# Nanobody variants against ATP synthase subunit s

The target is subunit s (Factor B) of the mitochondrial ATP synthase F0 complex, from Polyphaga.

Target sequence: MLLTRLSHLQRPLIPHTRTLFHWLNIVFNRVDDERRKQVGPDRSCAEWLLRNGAHVKWEHCNEFLTDYNKLPSDRIRLHIVEVNASEASIMHYGFDHFVGCEHIRKIIFHKCYYLENEALKGLSVLKNSLLYLQITECLNITEPGLSHLNALNNLKELILADLPYVKEREKIVDKLQHGLPHCTIQFH

Starting nanobody, numbered sequentially along the chain like the target: QVQLVESGGGLVQPGGSLRLSCAASGFSSSTWRKLAMGWFRQAPGQGLEAVAAILVSPGSTYYADSVKGRFTISRDNSKNTLYLQMNSLRAEDTAVYYCAADNRIGLWDDEDLEYWGQGTLVTVSS

Modelled complex:
Amino acid sequence: MLLTRLSHLQRPLIPHTRTLFHWLNIVFNRVDDERRKQVGPDRSCAEWLLRNGAHVKWEHCNEFLTDYNKLPSDRIRLHIVEVNASEASIMHYGFDHFVGCEHIRKIIFHKCYYLENEALKGLSVLKNSLLYLQITECLNITEPGLSHLNALNNLKELILADLPYVKEREKIVDKLQHGLPHCTIQFH
Amino acid sequence: QVQLVESGGGLVQPGGSLRLSCAASGFSSSTWRKLAMGWFRQAPGQGLEAVAAILVSPGSTYYADSVKGRFTISRDNSKNTLYLQMNSLRAEDTAVYYCAADNRIGLWDDEDLEYWGQGTLVTVSS
Repeated sequence: MLLTRLSHLQRPLIPHTRTLFHWLNIVFNRVDDERRKQVGPDRSCAEWLLRNGAHVKWEHCNEFLTDYNKLPSDRIRLHIVEVNASEASIMHYGFDHFVGCEHIRKIIFHKCYYLENEALKGLSVLKNSLLYLQITECLNITEPGLSHLNALNNLKELILADLPYVKEREKIVDKLQHGLPHCTIQFH
Repeated sequence: QVQLVESGGGLVQPGGSLRLSCAASGFSSSTWRKLAMGWFRQAPGQGLEAVAAILVSPGSTYYADSVKGRFTISRDNSKNTLYLQMNSLRAEDTAVYYCAADNRIGLWDDEDLEYWGQGTLVTVSS
């Protein structure tokens, strides 16, 4: 029988092959310190986001950049203001890229299946600029992860939806509202 | 039905070259662009080793230290084909080489969303 059909329906006989791809995904999320020195934090962050399927909007631009291969010259200084990470393969290992990005005001996490609770702790580096945060259909997020969002004391709007492993919605919303009294919080 | 089909293996003398191909079918164009793909090898009596990997878009690569400078991974997005160019082959490169793809989905579904080819034998011998 054809092995290609069997490989679709079952794991290879060689053990732990999935851990090899998981490790490679970590590699593709890590900060490249040499590149970051060369191009600065905003450009290094945009490169990380785009290679992992996220989209960025530059300050003074109306359109999202969606294609890594359309990045402008790396000698042009640009600041990220918005991130749409819908369906991106970003992991908490990459969140150090946000350090030094001082203009990010909006982030959308939609269907970010590699995003875990630890990543939400890492957002605290954006506390001085982040105004809007959406976390929807991120299946690895639970109440402990959401509780880290209390550190985002400038946040104006928080949109939560389709988080099936958040069991006590009203309890976590009350906790967040106490920590963020001026934030509009919606949990759909 | 998703399939990965390797070709290009064979017998070669030390110092020689081979090009492995992996034809991928059954992926939508949007899924194809999100894939991580790679070449993995298993020598007799050894565990599985990652040789080279690529994010299909934008083309970011990884190489094992043992193959850097000798092997080149590439892809042709119009043909959904992954390549491994192997130069300066050594006896220790003898292995079954597997093409594999991962659509980079998280951990909620533990069903295998990794795809593997059948393997192609590369033998480097005098």

None of these binders has been made or tested, so the structures and the effects on binding are all predictions.

1. The first edit is M37Y, in the binder's CDR1, where the methionine makes no consistent contact with the target. The variant comes out behind the starting design in the prediction, and the start remains the reference, the best design so far on which each variant is built. The tyrosine finds no partner either, but the binder shifts: its S60 now meets target R51, and its L48 leaves target L20. The larger ring probably acts indirectly, by disturbing the binder's own packing.

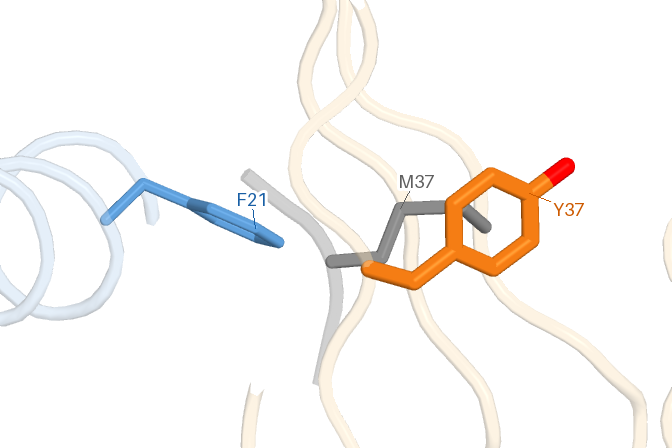
M37Y with the old side chain in gray, the new one in orange and target F21 in blue. In every panel, a dashed line is a polar contact in that particular model; only those that persist from model to model count as bonds in the text.

2. L55F changes a CDR2 leucine that lies against target F28 and R51. The modelled interaction gets much weaker, and the leucine stays. The variant cannot be placed on the target with confidence, so there are no new contacts to read. Phenylalanine is hydrophobic too, which suggests a problem of shape: a broad, rigid ring may not fit the space that leucine fills.

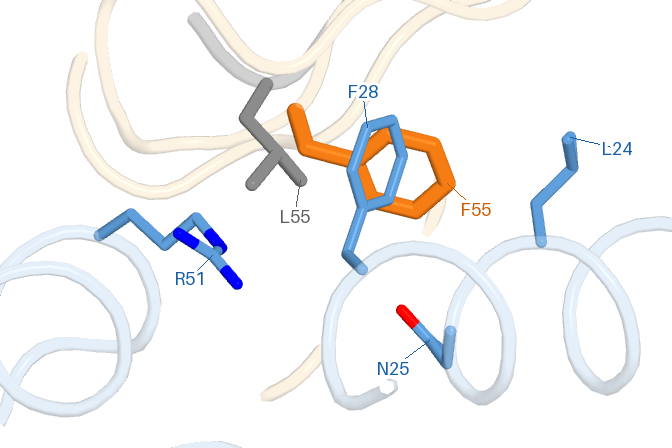
L55F laid onto the reference pose, with target L24, N25, F28 and R51.

3. This variant pairs P58S in CDR2 with E114V in CDR3. The proline rests on target R51 and Y68, and the glutamate on target R18 and F21. The predicted effect is strongly positive, and both edits enter the reference. S58 keeps the proline's partners, while V114 keeps only F21. The binder also settles differently, gaining backbone hydrogen bonds from S57 to target N69 and from R104 to target S89, and bringing I105 against target Y113. Removing proline's backbone constraint may let CDR2 adapt to the surface, but this variant alone cannot apportion the gain between the edits.

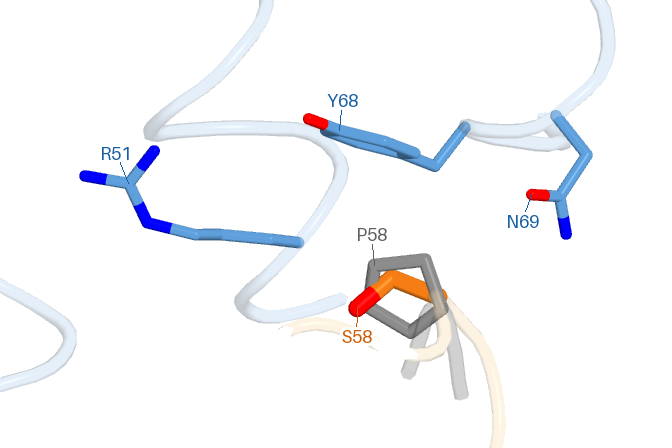
P58S with target R51, Y68 and N69.

4. L113S puts a small polar residue in place of a CDR3 leucine that leans on target R18. The modelled interaction gets stronger, and this variant becomes the reference. The serine forms a hydrogen bond with R18, and elsewhere binder Y62 picks up target V27. A hydroxyl can accept a hydrogen bond from arginine's charged end, as a leucine side chain cannot, so it is plausibly the better neighbour here.

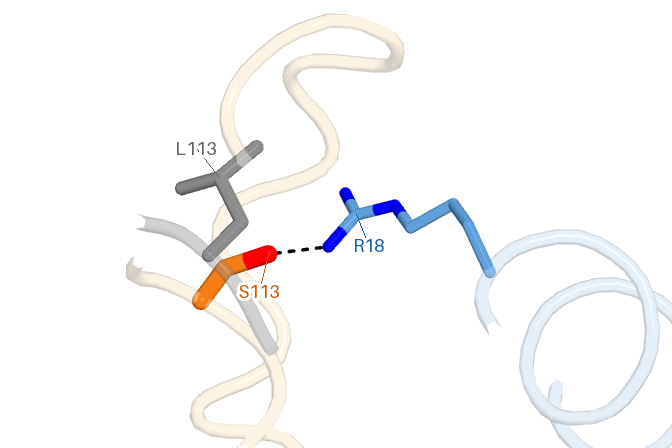
L113S beside target R18.

5. In CDR1, A36Y enlarges an alanine that only grazes target F21. The variant falls far behind in the prediction and is dropped. The tyrosine does pack against target F21 and N25, but the binder moves. Its S57 gains a hydrogen bond to the backbone of target R51, its R104 trades the backbone hydrogen bond with target S89 for a side-chain one, and its I105 comes off target Y113. The ring seems to act as a wedge, adding local contact at the expense of the overall fit.

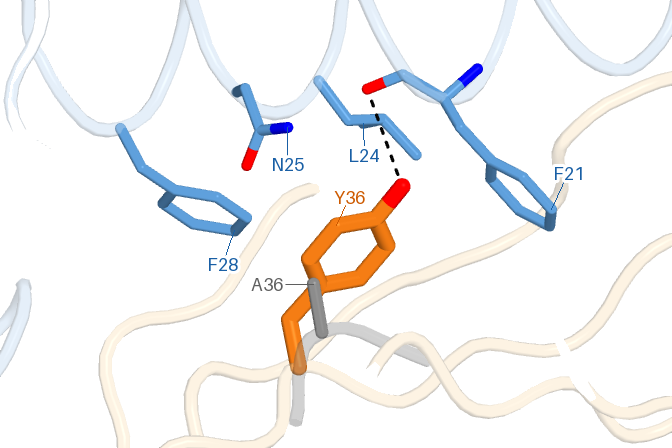
A36Y with target F21, L24, N25 and F28.

6. G106Y and E111Q both lie in CDR3. The glycine brushes target Y113 and Y114, and the glutamate has no regular partner on the target. Together they have a large negative predicted effect, and neither is kept. Y106 packs against target Y113 while binder I105 loses that same contact, and Q111 remains unengaged. The new ring may displace its neighbour, though the loss of charge at 111 could also contribute.

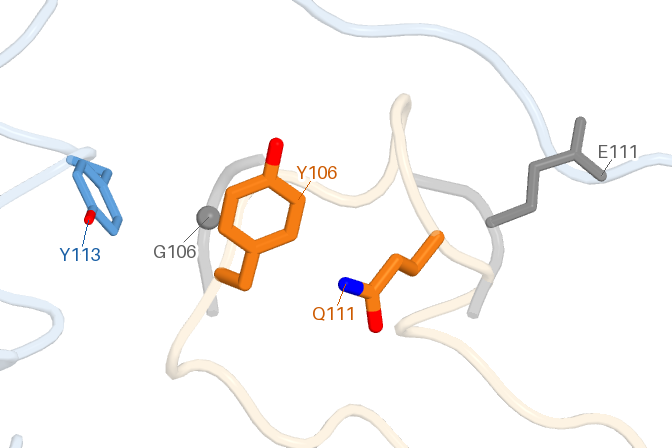
G106Y and E111Q with target Y113, the reference binder laid onto the variant's pose.

7. V114E returns a CDR3 position to its starting residue, replacing a valine that touches only target F21. It comes out ahead in the prediction and is carried forward. The glutamate lies along target R18 and F21 and forms a hydrogen bond with target T17. Its methylenes can supply the packing while its carboxylate serves the polar groups, probably helped by the positive charge of R18. This suggests that P58S drove the gain in variant 3, although L113S has since changed the surroundings.

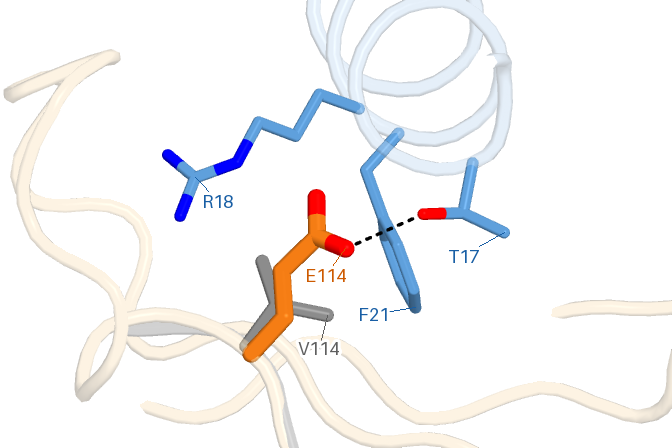
V114E with target T17, R18 and F21.

8. R104T shortens a CDR3 arginine that forms hydrogen bonds with target N25, N52 and the backbone of R51. It also rests against target S89 and bonds to it through its own backbone. The modelled interaction becomes far weaker, so the reference is unchanged. No reliable placement emerges for the variant. Threonine has neither the reach nor the array of hydrogen-bond donors that arginine offers, and presumably cannot tie these separate stretches of the target together.

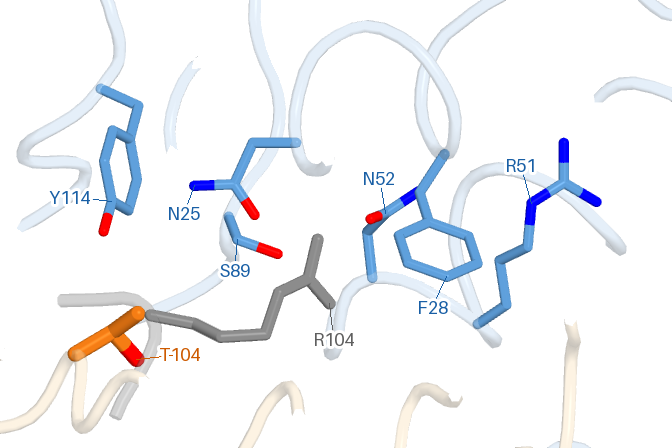
R104T with target N25, F28, R51, N52, S89 and Y114.

9. Here L55I in CDR2 accompanies D112K in CDR3. The leucine contacts target F28 and R51, while the aspartate makes no lasting contact in the reference. The prediction puts the pair far behind, and both are discarded. I55 holds F28 but loses R51, and K112 finds no partner. As the binder shifts, its S58 also leaves R51, its S60 moves from F28 to R51, and its Y62 reaches F28. Isoleucine's branch next to the backbone could force this rearrangement of CDR2, but its effect cannot be separated from the charge reversal at 112.

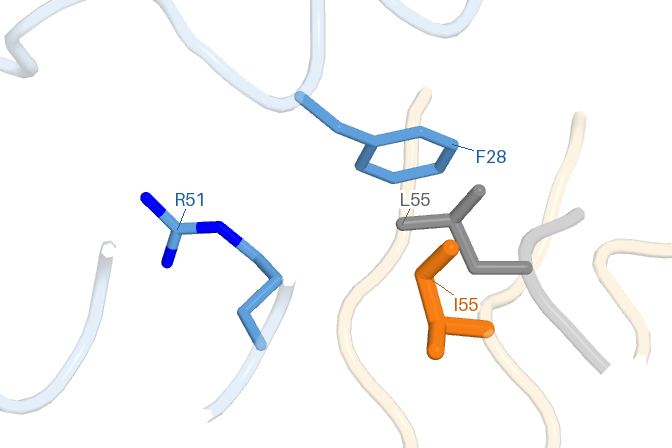
L55I with target F28 and R51.

10. A101L adds bulk to a CDR3 alanine at the very edge of contact with target F21. The predicted effect is strongly negative, and the alanine is retained. Leucine engages F21 no better, and the binder changes position, losing the contact of A53 with target F28 and the backbone hydrogen bond from S57 to target N69. Both losses are in CDR2, so the extra volume probably disturbs the seating of the binder as a whole.

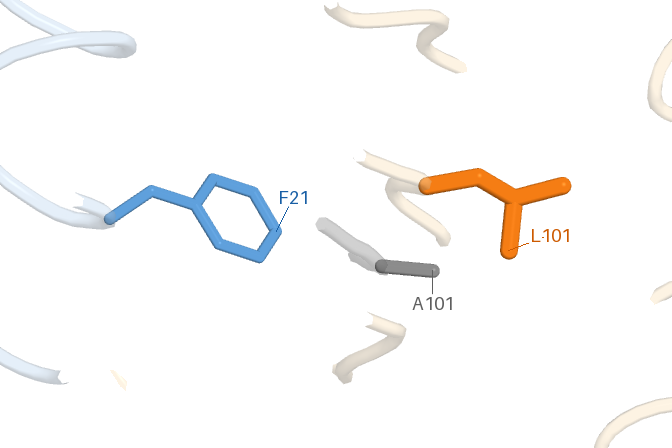
A101L with target F21.

11. S58G and W108F alter CDR2 and CDR3 together. The serine sits against target R51 and Y68; the tryptophan lies on target H22 and makes a backbone hydrogen bond to target R18. The modelled interaction weakens sharply, and the reference stands. In a shifted pose, G58 only skims Y68, F108 has no stable contact, and binder S57 loses its bond to target N69. Glycine may leave CDR2 too loose, and the smaller ring may fall short of H22. Either or both could account for the result.

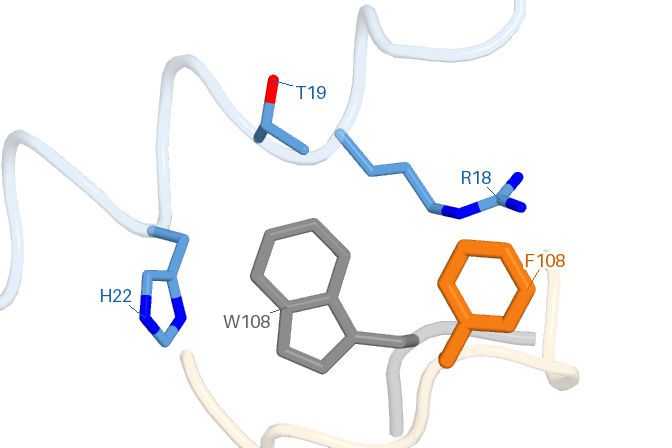
W108F with target R18, T19 and H22.

12. G106T is a single edit at the CDR3 glycine that lightly touches target Y113 and Y114. It comes out behind in the prediction and is not adopted. The threonine makes only glancing contact with Y114. Binder Y62 gains target F28 and binder Y98 gains target I14, but in CDR3, I105 loses target Y113 and W108 loses target H22. A side chain here appears to reshape the loop on either side of it.

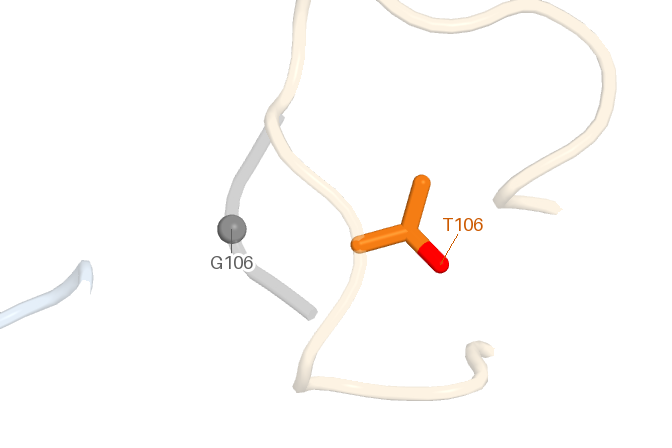
G106T, with the reference binder laid onto the variant's pose and no target residue near enough to draw.

13. G106I gives the same glycine, beside target Y113 and Y114, a wholly hydrophobic side chain. The predicted effect is large and negative, so glycine stays. The isoleucine makes no steady contact, and once more binder I105 and W108 let go of target Y113 and H22. The loop may need a backbone conformation that is easy for glycine and difficult for β-branched residues such as threonine and isoleucine.

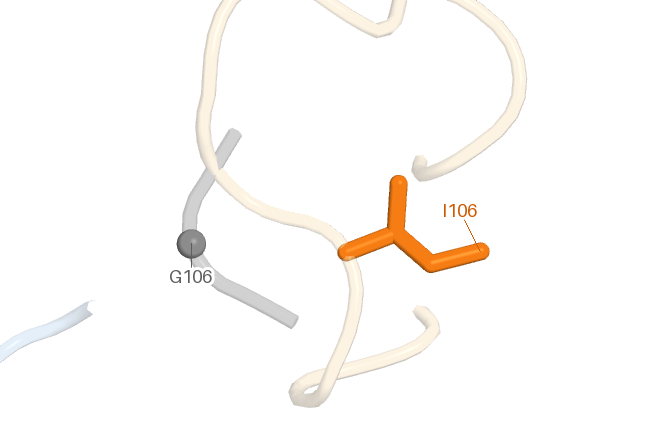
G106I, with the reference binder laid onto the variant's pose and no target residue within drawing range.

14. Y62N in CDR2 is combined with D110R in CDR3. The tyrosine covers W23, L24 and V27 on a target helix, and the aspartate just reaches target R18. This variant lands far behind in the prediction, and neither edit is kept. The binder shifts so that N62 touches target V27 and F28, S60 loses F28, and R110 has no settled contact. Asparagine is probably a poor cover for that hydrophobic patch, and an arginine near R18 may be repelled, but the variant does not distinguish the two effects.

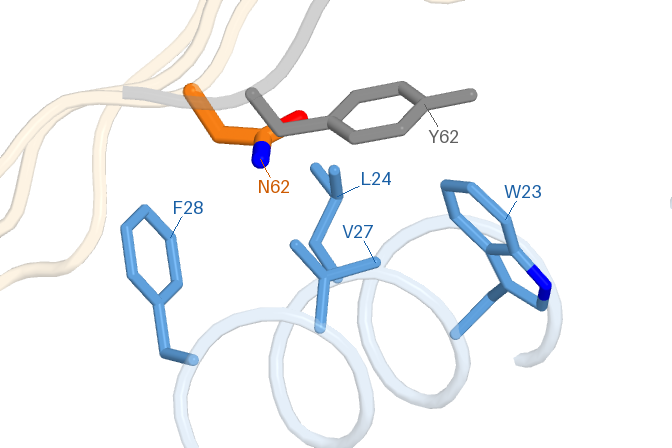
Y62N with target W23, L24, V27 and F28.

15. R104L makes a nonpolar residue of the CDR3 arginine that bonds to target N25, R51, N52 and S89. The modelled interaction gets much weaker, and the arginine remains. In an altered pose, the leucine packs against target S89 and Y114 and makes a backbone hydrogen bond to Y114, while binder Y62 gains target F28. The arginine's hydrogen bonds are gone, however, as are the contacts of binder I105 with target Y113 and binder W108 with target H22. Taken with R104T, this argues that the site needs a long hydrogen-bond donor and that packing is no substitute.

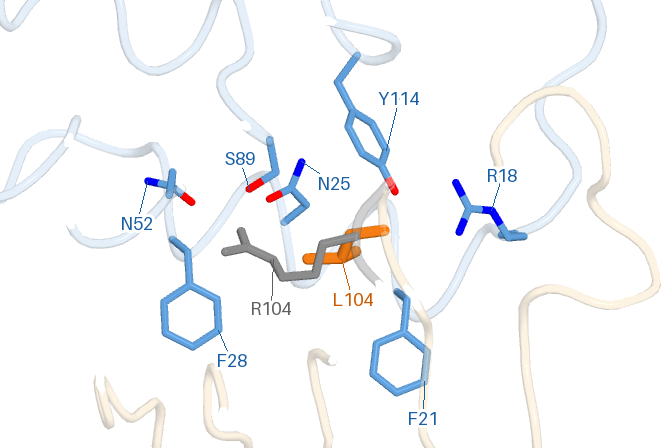
R104L with target R18, F21, N25, F28, N52, S89 and Y114.

16. I105G and L107P replace two CDR3 side chains that both press on target Y113. The predicted effect is negative, and the reference keeps both original residues. Glycine and proline each retain only a marginal contact with the ring. Lost hydrophobic cover is the simplest explanation, although both edits also change the freedom of the backbone, and their shares are unknown.

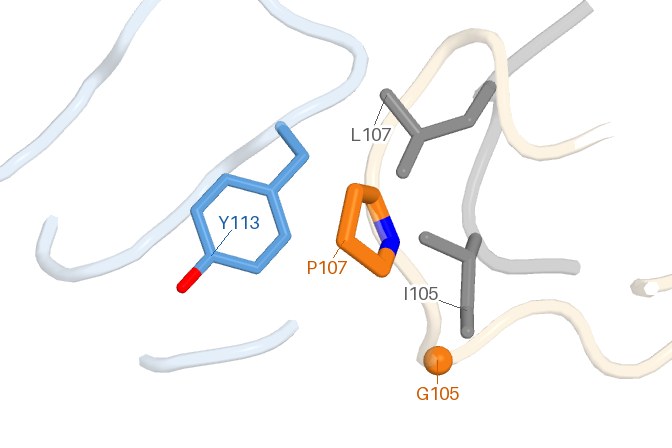
L107P and I105G with target Y113, the reference binder laid onto the variant's pose.

17. G106L places a leucine at the CDR3 glycine that skirts target Y113 and Y114. The variant comes out behind in the prediction and is set aside. L106 makes a backbone hydrogen bond to target Y114, but binder I105 again loses target Y113. Every replacement tried at 106 shares that loss, whether β-branched or not, which suggests that glycine lets the loop present I105 to the ring. The contacts do not fully explain why the penalties differ in size.

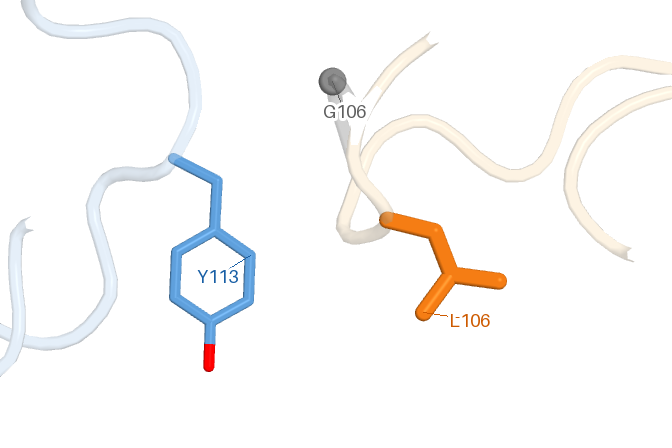
G106L with target Y113, the reference binder laid onto the variant's pose.

The best design overall is variant 7. It differs from the start by P58S and L113S, position 114 having returned to glutamate. It comes out far ahead of the start in the prediction, and its interface is modelled with confidence.

Final sequence: QVQLVESGGGLVQPGGSLRLSCAASGFSSSTWRKLAMGWFRQAPGQGLEAVAAILVSSGSTYYADSVKGRFTISRDNSKNTLYLQMNSLRAEDTAVYYCAADNRIGLWDDEDSEYWGQGTLVTVSS

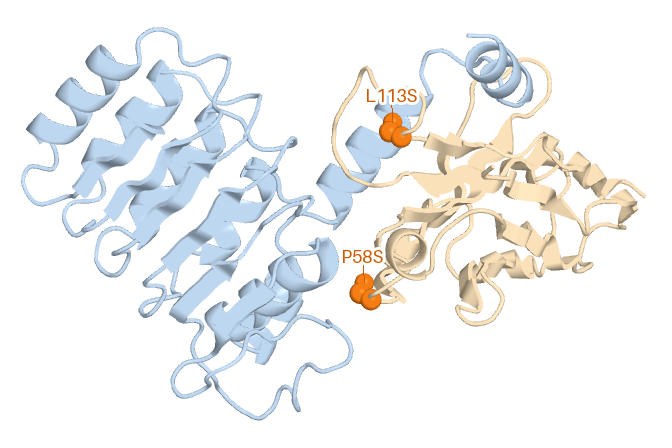
The whole final complex, with the target in pale blue, the binder in pale orange and the side chains that differ from the start as orange spheres.

Against this target, the predictions favor broad hydrophobic cover of the helical face running from T17 to F28. The binder's framework supplies F40, L48 and W116 around target T17, L20, F21 and L24, with A100 and D102 of CDR3 also against F21. In CDR2, A53, L55, S60 and Y62 extend the cover across target W23, L24, V27 and F28. Leucine is preferred at 55 and, on the evidence of a paired edit, tyrosine at 62. Serine is favored at 58, beside target R51 and Y68, where it may help binder S57 reach target N69.

In CDR3, the predictions favor arginine at 104 for its hydrogen bonds to target N25, R51, N52 and S89. They also favor aliphatic side chains at 105 and 107 against target Y113, glycine between them, and probably tryptophan at 108 against target H22. Near target T17 and R18, polar residues do better: glutamate at 114 and serine at 113, although the serine's hydrogen bond is not among the final model's steady contacts.

The predictions disfavor added bulk at binder positions 36, 37, 55 and 101, any of the side chains tried at 106, and a short or nonpolar residue at 104. A small residue that hardly touches the target need not mark room to fill, since enlarging it can cost contacts elsewhere in the modelled interface.